Mutating a minibinder against the molybdopterin synthase sulfur carrier subunit

Target, the molybdopterin synthase sulfur carrier subunit: MVTIRYFGPFRDLTKTTEEEVPGGQTVRDLLGLLEERHGEIFSPSEQPVPVAGRLILLVNGRHVQHLDGLDTYLSDQDVLSVFPLLGGG

Starting binder: PSEAEINRYLSEIFNAVKNGEDPEKVIKLGREFIEEMGISPSEGIRLLRKYFEEHAKSPVVKSDAAAYIAIFMIEFLNQ

The predicted pose of the binder on its target:
Amino acid sequence: MVTIRYFGPFRDLTKTTEEEVPGGQTVRDLLGLLEERHGEIFSPSEQPVPVAGRLILLVNGRHVQHLDGLDTYLSDQDVLSVFPLLGGG
Amino acid sequence: PSEAEINRYLSEIFNAVKNGEDPEKVIKLGREFIEEMGISPSEGIRLLRKYFEEHAKSPVVKSDAAAYIAIFMIEFLNQ
């Protein structure tokens, strides 16, 4: 399972600090799952590069901008940390 | 608080960012820095940003550092 961790106002939006989802998928896939569960703020369609979207995304503590962006692959035991971009909060 | 003590905190926080440590640990260290130095959260964030900009050498570390400045604003400034 991949652990999703929510920060700032996302804790209130999701009503949780973290949740687990199936691994073996990309950040883009996981954002689609989060959009389905928690709303359009997580939509992957408007976030081709993490810093250009409404989210700051870290994979295992690394910002996705210099990984594979939304195509960054996550396995079981990986952690995706999700923060709102300033002005989006 | 002395300049040496401030720089010790800044280096510890930066190393945690550089090493890809748990975001919750990095946030905790940042909060401890602000509290222990008795400075405003906005002043603490400004010092952290300055230190990160000076010491982040690689594009990966620069990206992580910039993300953490935004994260500190979210976590430490009044909502």
């Amino acid at each position: 399972m991949v652990t999703i961790r929510y920060f700032g106002p996302f804790r209130d939006l999701t009503k949780t600090t973290e949740e687990e989802v199936p691994g073996g998928q990309t950040v883009r896939d996981l954002l689609g799952l989060l959009e389905e569960r928690h709303g359009e703020i997580f939509s992957p369609s408007e976030q081709p590069v993490p810093v250009a979207g409404r989210l700051i995304l870290l994979v295992n503590g690394r910002h996705v901008q210099h990984l594979d962006g939304l195509d960054t692959y996550l396995s079981d035991q990986d952690v995706l940390s999700v923060f709102p971009l300033l002005g989006g909060g | 608080p002395s300049e040496a003590e401030i720089n010790r905190y800044l280096s510890e926080i930066f190393n945690a960012v550089k090493n890809g440590e748990d975001p919750e640990k990095v946030i905790k260290l940042g909060r401890e820095f602000i509290e222990e130095m008795g400075i405003s959260p906005s002043e603490g964030i400004r010092l952290l940003r300055k230190y990160f900009e000076e010491h982040a050498k690689s594009p990966v570390v620069k990206s992580d550092a910039a993300a953490y400045i935004a994260i500190f604003m979210i976590e430490f400034l009044n909502q």

Every structure and binding outcome below comes from computation rather than experiment.

1. This round models A67H, which appears to leave binding essentially unaffected. In the binder's fourth helix, A67 rests against target H63. Histidine also reaches target I56 and hydrogen-bonds to H63 and Q65, but binder P59 and D64 lose hydrogen bonds, perhaps cancelling the gain. The starting design remains the parent, the best so far and the basis for the next round.

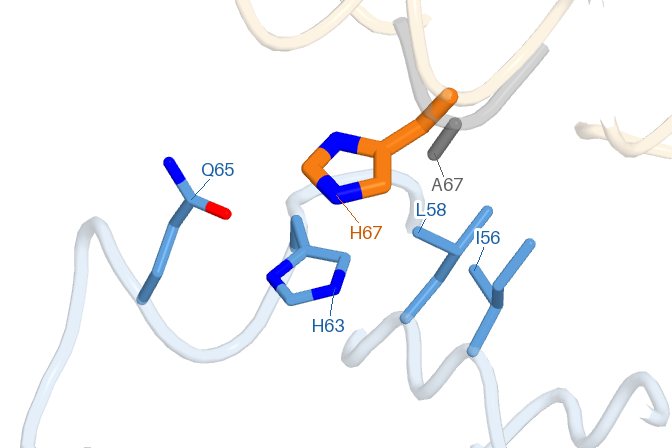
A67H near target I56, H63 and Q65, with the old side chain gray, the new one orange and target residues blue. Throughout, dashed lines are the polar contacts of just the one model drawn; some don't hold up in repeat predictions, and the text doesn't count them.

2. One would expect the E24Y, S63N, D64W variant to bind more weakly than the parent. Binder E24 lies against target F7, S63 hydrogen-bonds to target H63 and Q65, and D64 forms a salt bridge with target R62. Tryptophan cannot supply that charge, but the variant has no reliable placement and no single cause stands out. The parent stays.

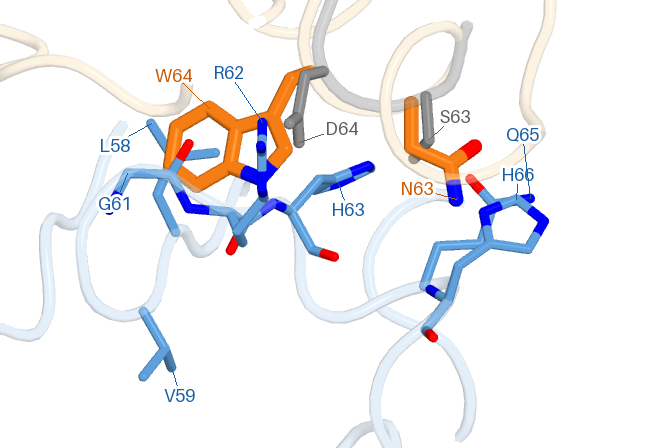
D64W and S63N, overlaid on the parent's pose, near target R62, H63, Q65 and H66.

3. What V17I with V60T does to predicted binding is leave it about as is. Binder residue 17, in the first helix, hydrogen-bonds to target R62 through its backbone, which isoleucine preserves. V60 nestles against target R62 and H66, whereas threonine only grazes H66. Binder E24 gains a salt bridge with target R5, possibly compensating. Neither mutation is kept.

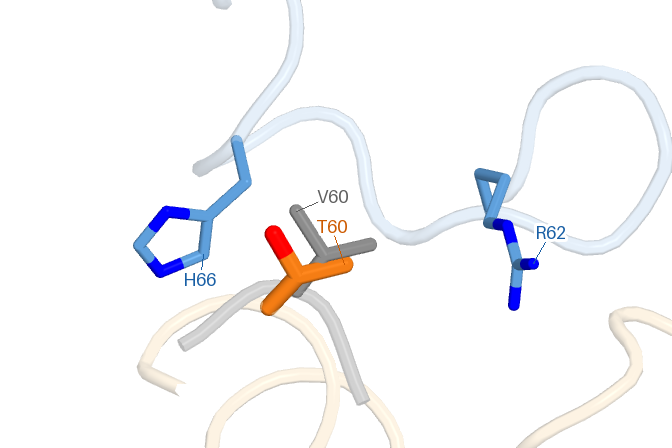
V60T beside target R62 and H66.

4. In terms of predicted binding, V60E is an improvement over the parent. Glutamate, in the fourth helix, keeps valine's contact with target H66 but not with R62, so the contacts alone do not explain the gain. A negative charge near that arginine may help. V60E is carried forward.

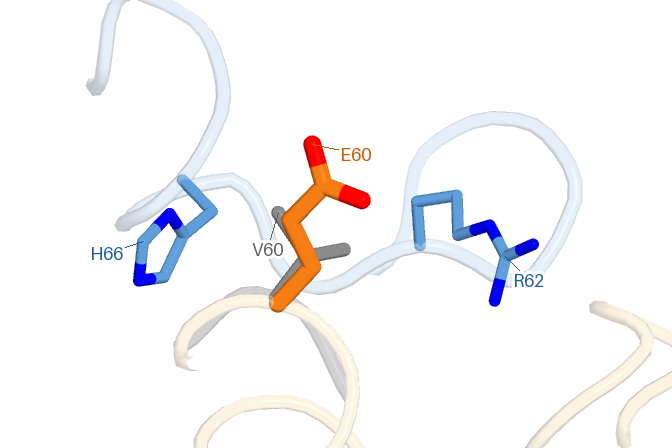
V60E beside target R62 and H66.

5. All told, the E21Y, D64A variant is predicted to bind more weakly. Binder E21, in a loop, only brushes target G61, while D64 pairs with target R62 and hydrogen-bonds to the H63 backbone. Alanine's side chain can do neither, a plausible cause, although the pose is uncertain and E21Y may contribute. Both are dropped.

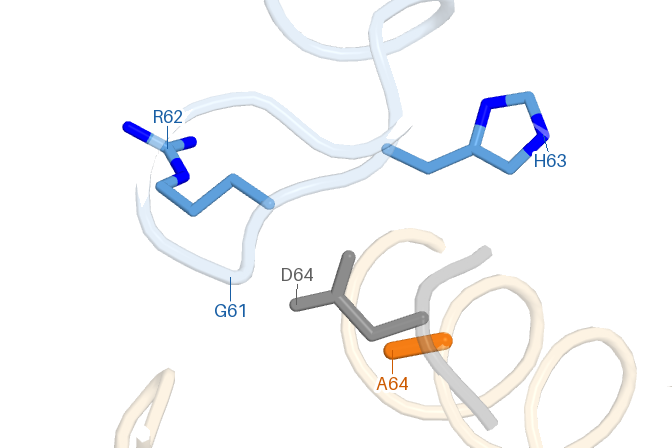
D64A near target G61, R62 and H63.

6. Modeled together, K18Y, S63Q, A67Q and Q79V appear to impair binding severely. In the parent, the K18 backbone bonds to target R62, S63 and A67 meet target H63, and Q79 has no lasting contact. Two glutamines might crowd that histidine, but no trustworthy pose emerges to show it. The parent is unchanged.

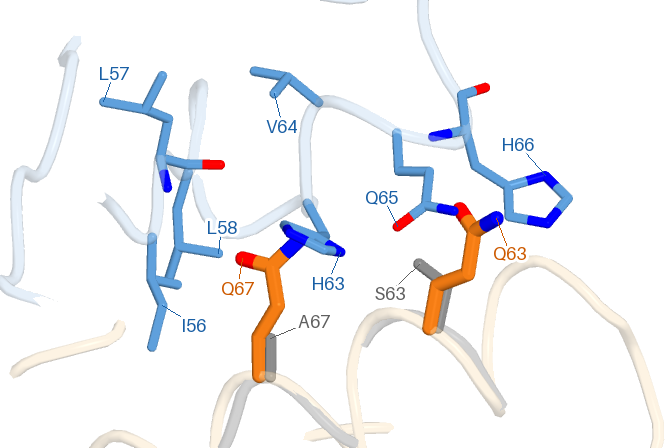
S63Q and A67Q, overlaid on the parent's pose, near target I56, H63, Q65 and H66.

7. With E36K, S63E and I74D, one would expect weaker binding. Binder E36 has no regular partner, S63 hydrogen-bonds to target H63, and I74 covers target P84. Placing a charge against a nonpolar proline ring could be costly, though the variant's placement is too uncertain to assign blame. None is kept.

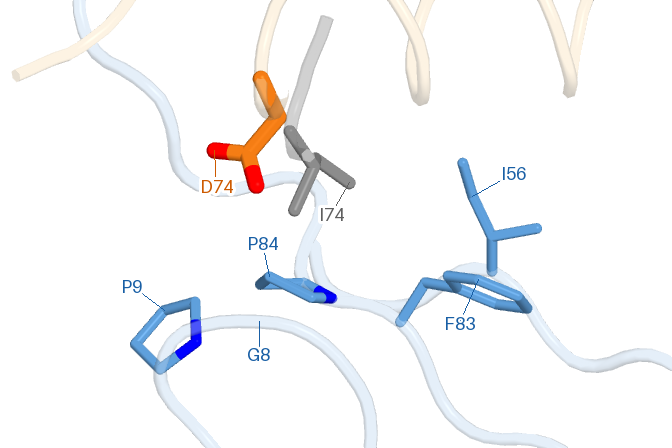
I74D near target P9, F83 and P84.

8. What I71L, M73A and I74S do to predicted binding is weaken it greatly. All sit in the fourth helix, where I71 contacts target I56 and F83, I74 contacts P84, and M73 has no steady partner in this parent. The set removes nonpolar surface, but without a dependable pose its effect is hard to trace. The parent stays.

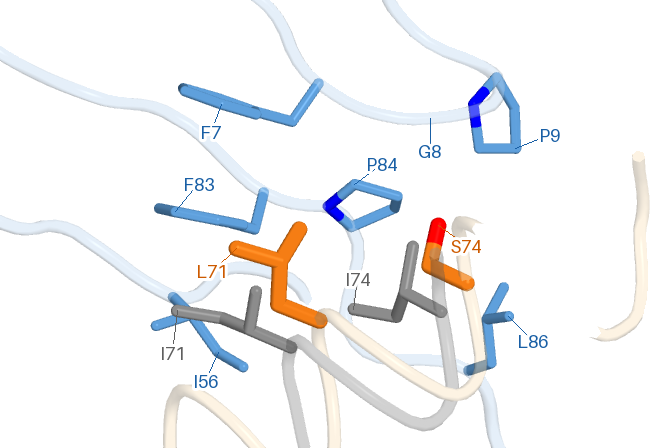
I74S and I71L near target F7, I56, F83 and P84.

9. For predicted binding, the combination E24L, A70S, I71L and I74S is a step forward. L24, in the second helix, lies against target R5 as well as F7. Where A70 barely reached target I56, S70 hydrogen-bonds to the backbone of target P84 and L86. L71 trades target I56 for F7 and P84 while keeping F83, and S74 touches P84 and L86. Since I71L and I74S also appeared in round 8, their effect evidently depends on the accompanying mutations. All four enter the parent.

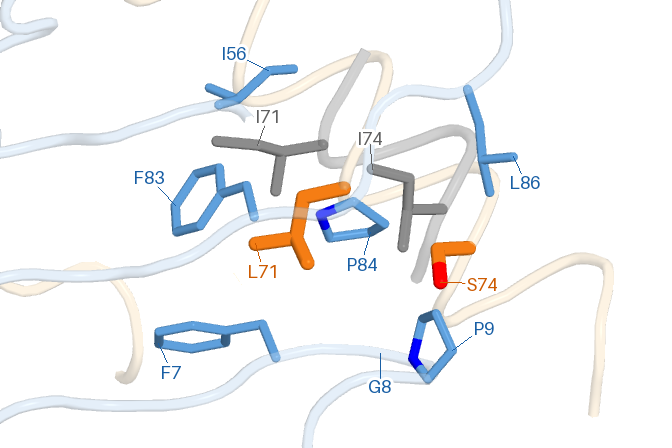
I74S and I71L near target F7, F83, P84 and L86.

10. All told, the E54K variant is predicted to bind much like the parent. Neither side chain at this third-helix position holds a target contact, which probably explains why reversing the charge matters little. Binder M73 and S74 lose contacts with target G87 and L86, respectively, at no evident cost. E54 stays.

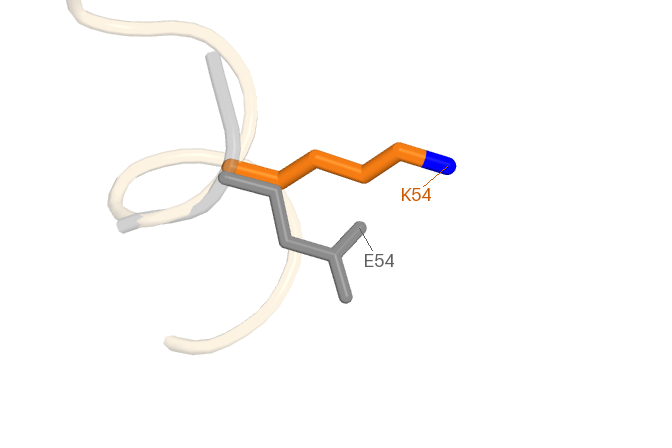
E54K, with no target residue close enough to draw.

11. Here the model tests I27V with D64Q, and binding appears largely unaffected. Valine, in the second helix, still reaches target F7. Q64 gives up the salt bridge to target R62 but hydrogen-bonds to the backbone of both G61 and H63, while binder E60 now pairs with R62. The charge at 64 thus seems replaceable here. The pair is not adopted.

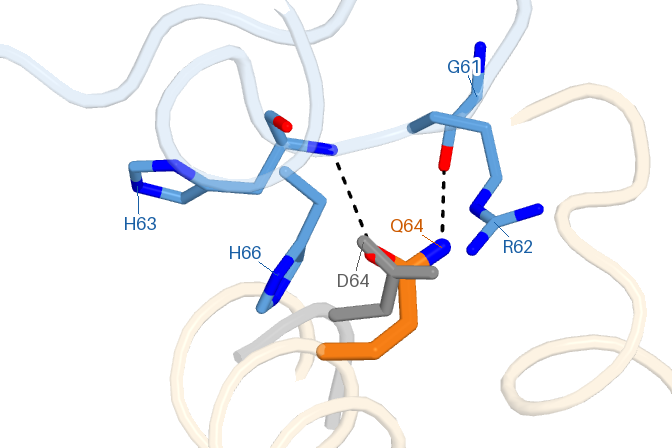
D64Q near target G61, R62 and H63.

12. One would expect the A66V, A67S, M73K variant to bind far more weakly. In the parent, these fourth-helix residues touch target G89, F83 and G87, respectively. Added bulk, polarity or charge could each disturb such close contacts, but the variant cannot be placed reliably. All are discarded.

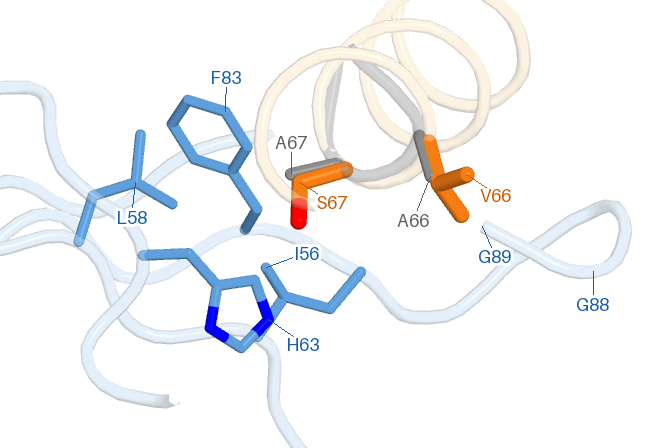
A67S and A66V, overlaid on the parent's pose, near target F83, G88 and G89.

13. What G20A with E36D does to computed binding is strengthen it. Binder G20, in a loop, only skims target N60, G61 and R62, while alanine settles against the latter two. Residue 36 has no steady target contact either way. The added methyl group is the likelier explanation, though it is not tested alone. Both are kept.

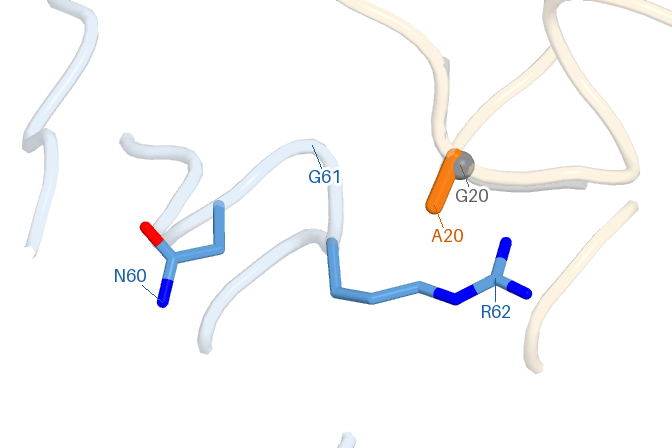
G20A beside target N60, G61 and R62.

14. In terms of predicted binding, I27V, D64Q and Y68H together improve on the parent. V27 keeps target F7, and Q64 again exchanges the salt bridge for bonds to the target's G61 and H63 backbone. Y68 lay against target L58 and F83, whereas histidine only grazes L58 and G61; binder S70 now contacts F83. The contrast with round 11 might suggest Y68H, but the parent has changed too, so credit remains shared. All three are carried forward.

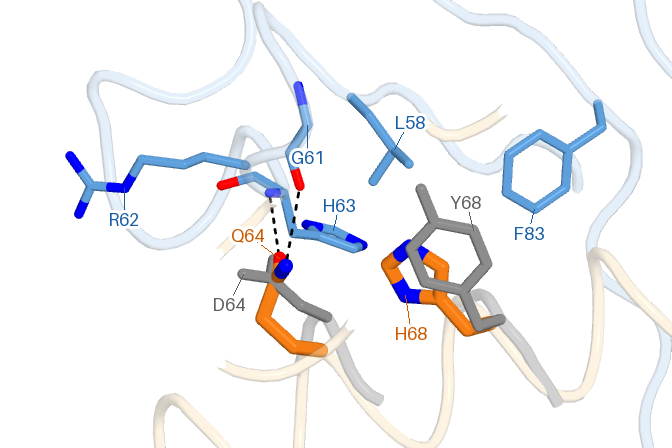
D64Q and Y68H near target L58, G61, H63 and F83.

15. All told, the V26I, N78P variant is predicted to bind more strongly. Binder residue 26 has no steady target contact before or after, and P78 loses asparagine's faint touch on target P9. Neighboring binder Q79 now rests against P9, so proline may help by shaping this loop, an indirect and unproven explanation. This variant becomes the parent.

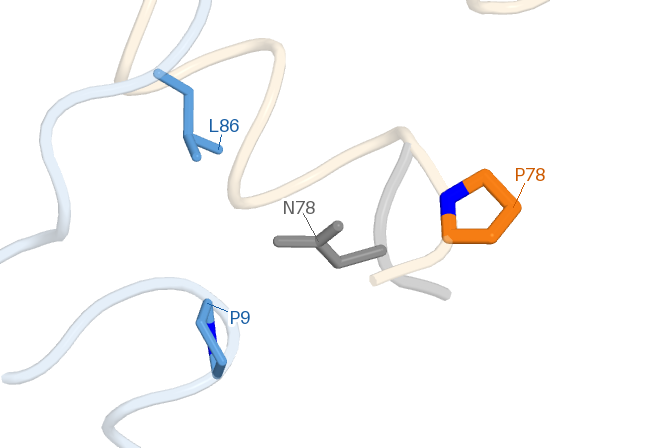
N78P near target P9 and L86.

16. Modeled alone, S74F appears to impair binding severely. Serine touches target P84, and phenylalanine adds P9 and L86. However, binder S70 loses its contact with target F83 and its hydrogen bond to the L86 backbone. The large ring probably pushes the fourth helix out of its preferred seat, so reaching more residues need not help. S74 stays.

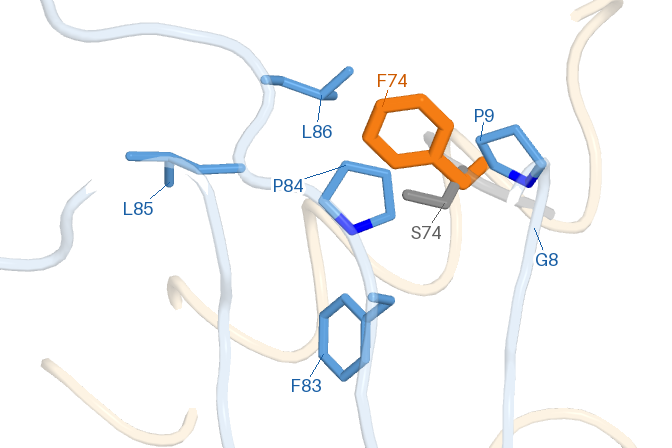
S74F near target P9, F83, P84 and L86.

The best design overall comes from round 15 and is predicted to bind far better than the start. Its interface is modeled with confidence, and it carries G20A, E24L, V26I, I27V, E36D, V60E, D64Q, Y68H, A70S, I71L, I74S and N78P.

Final binder: PSEAEINRYLSEIFNAVKNAEDPLKIVKLGREFIEDMGISPSEGIRLLRKYFEEHAKSPEVKSQAAAHISLFMSEFLPQ

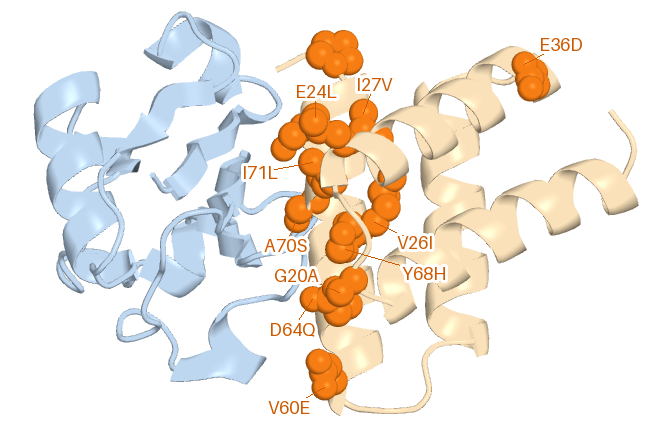
The final complex, with the target pale blue, the binder pale orange and side chains that differ from the start as orange spheres.

The predictions favor nonpolar side chains over target F7 and F83, supplied by binder P23, L24, V27 and L71. Around this patch they favor acids facing arginines: binder D22, E60 and E75 pair with target R5, R62 and R11, respectively. Of these, only E60 is tested by mutation. Exposed target backbone suits hydrogen-bonding side chains, with binder Q64 meeting G61 and H63, and binder S70 meeting L86.

Small residues fit the close approaches: binder A20 against target G61 and R62, S63 against H66, A67 against I56, and S74 against P84. The clearest thing to avoid is a bulky aromatic at binder position 74. Replacing binder S63 or M73, or putting alanine or tryptophan at 64, also accompanies weaker predicted binding, though always alongside other mutations, so those warnings are less certain.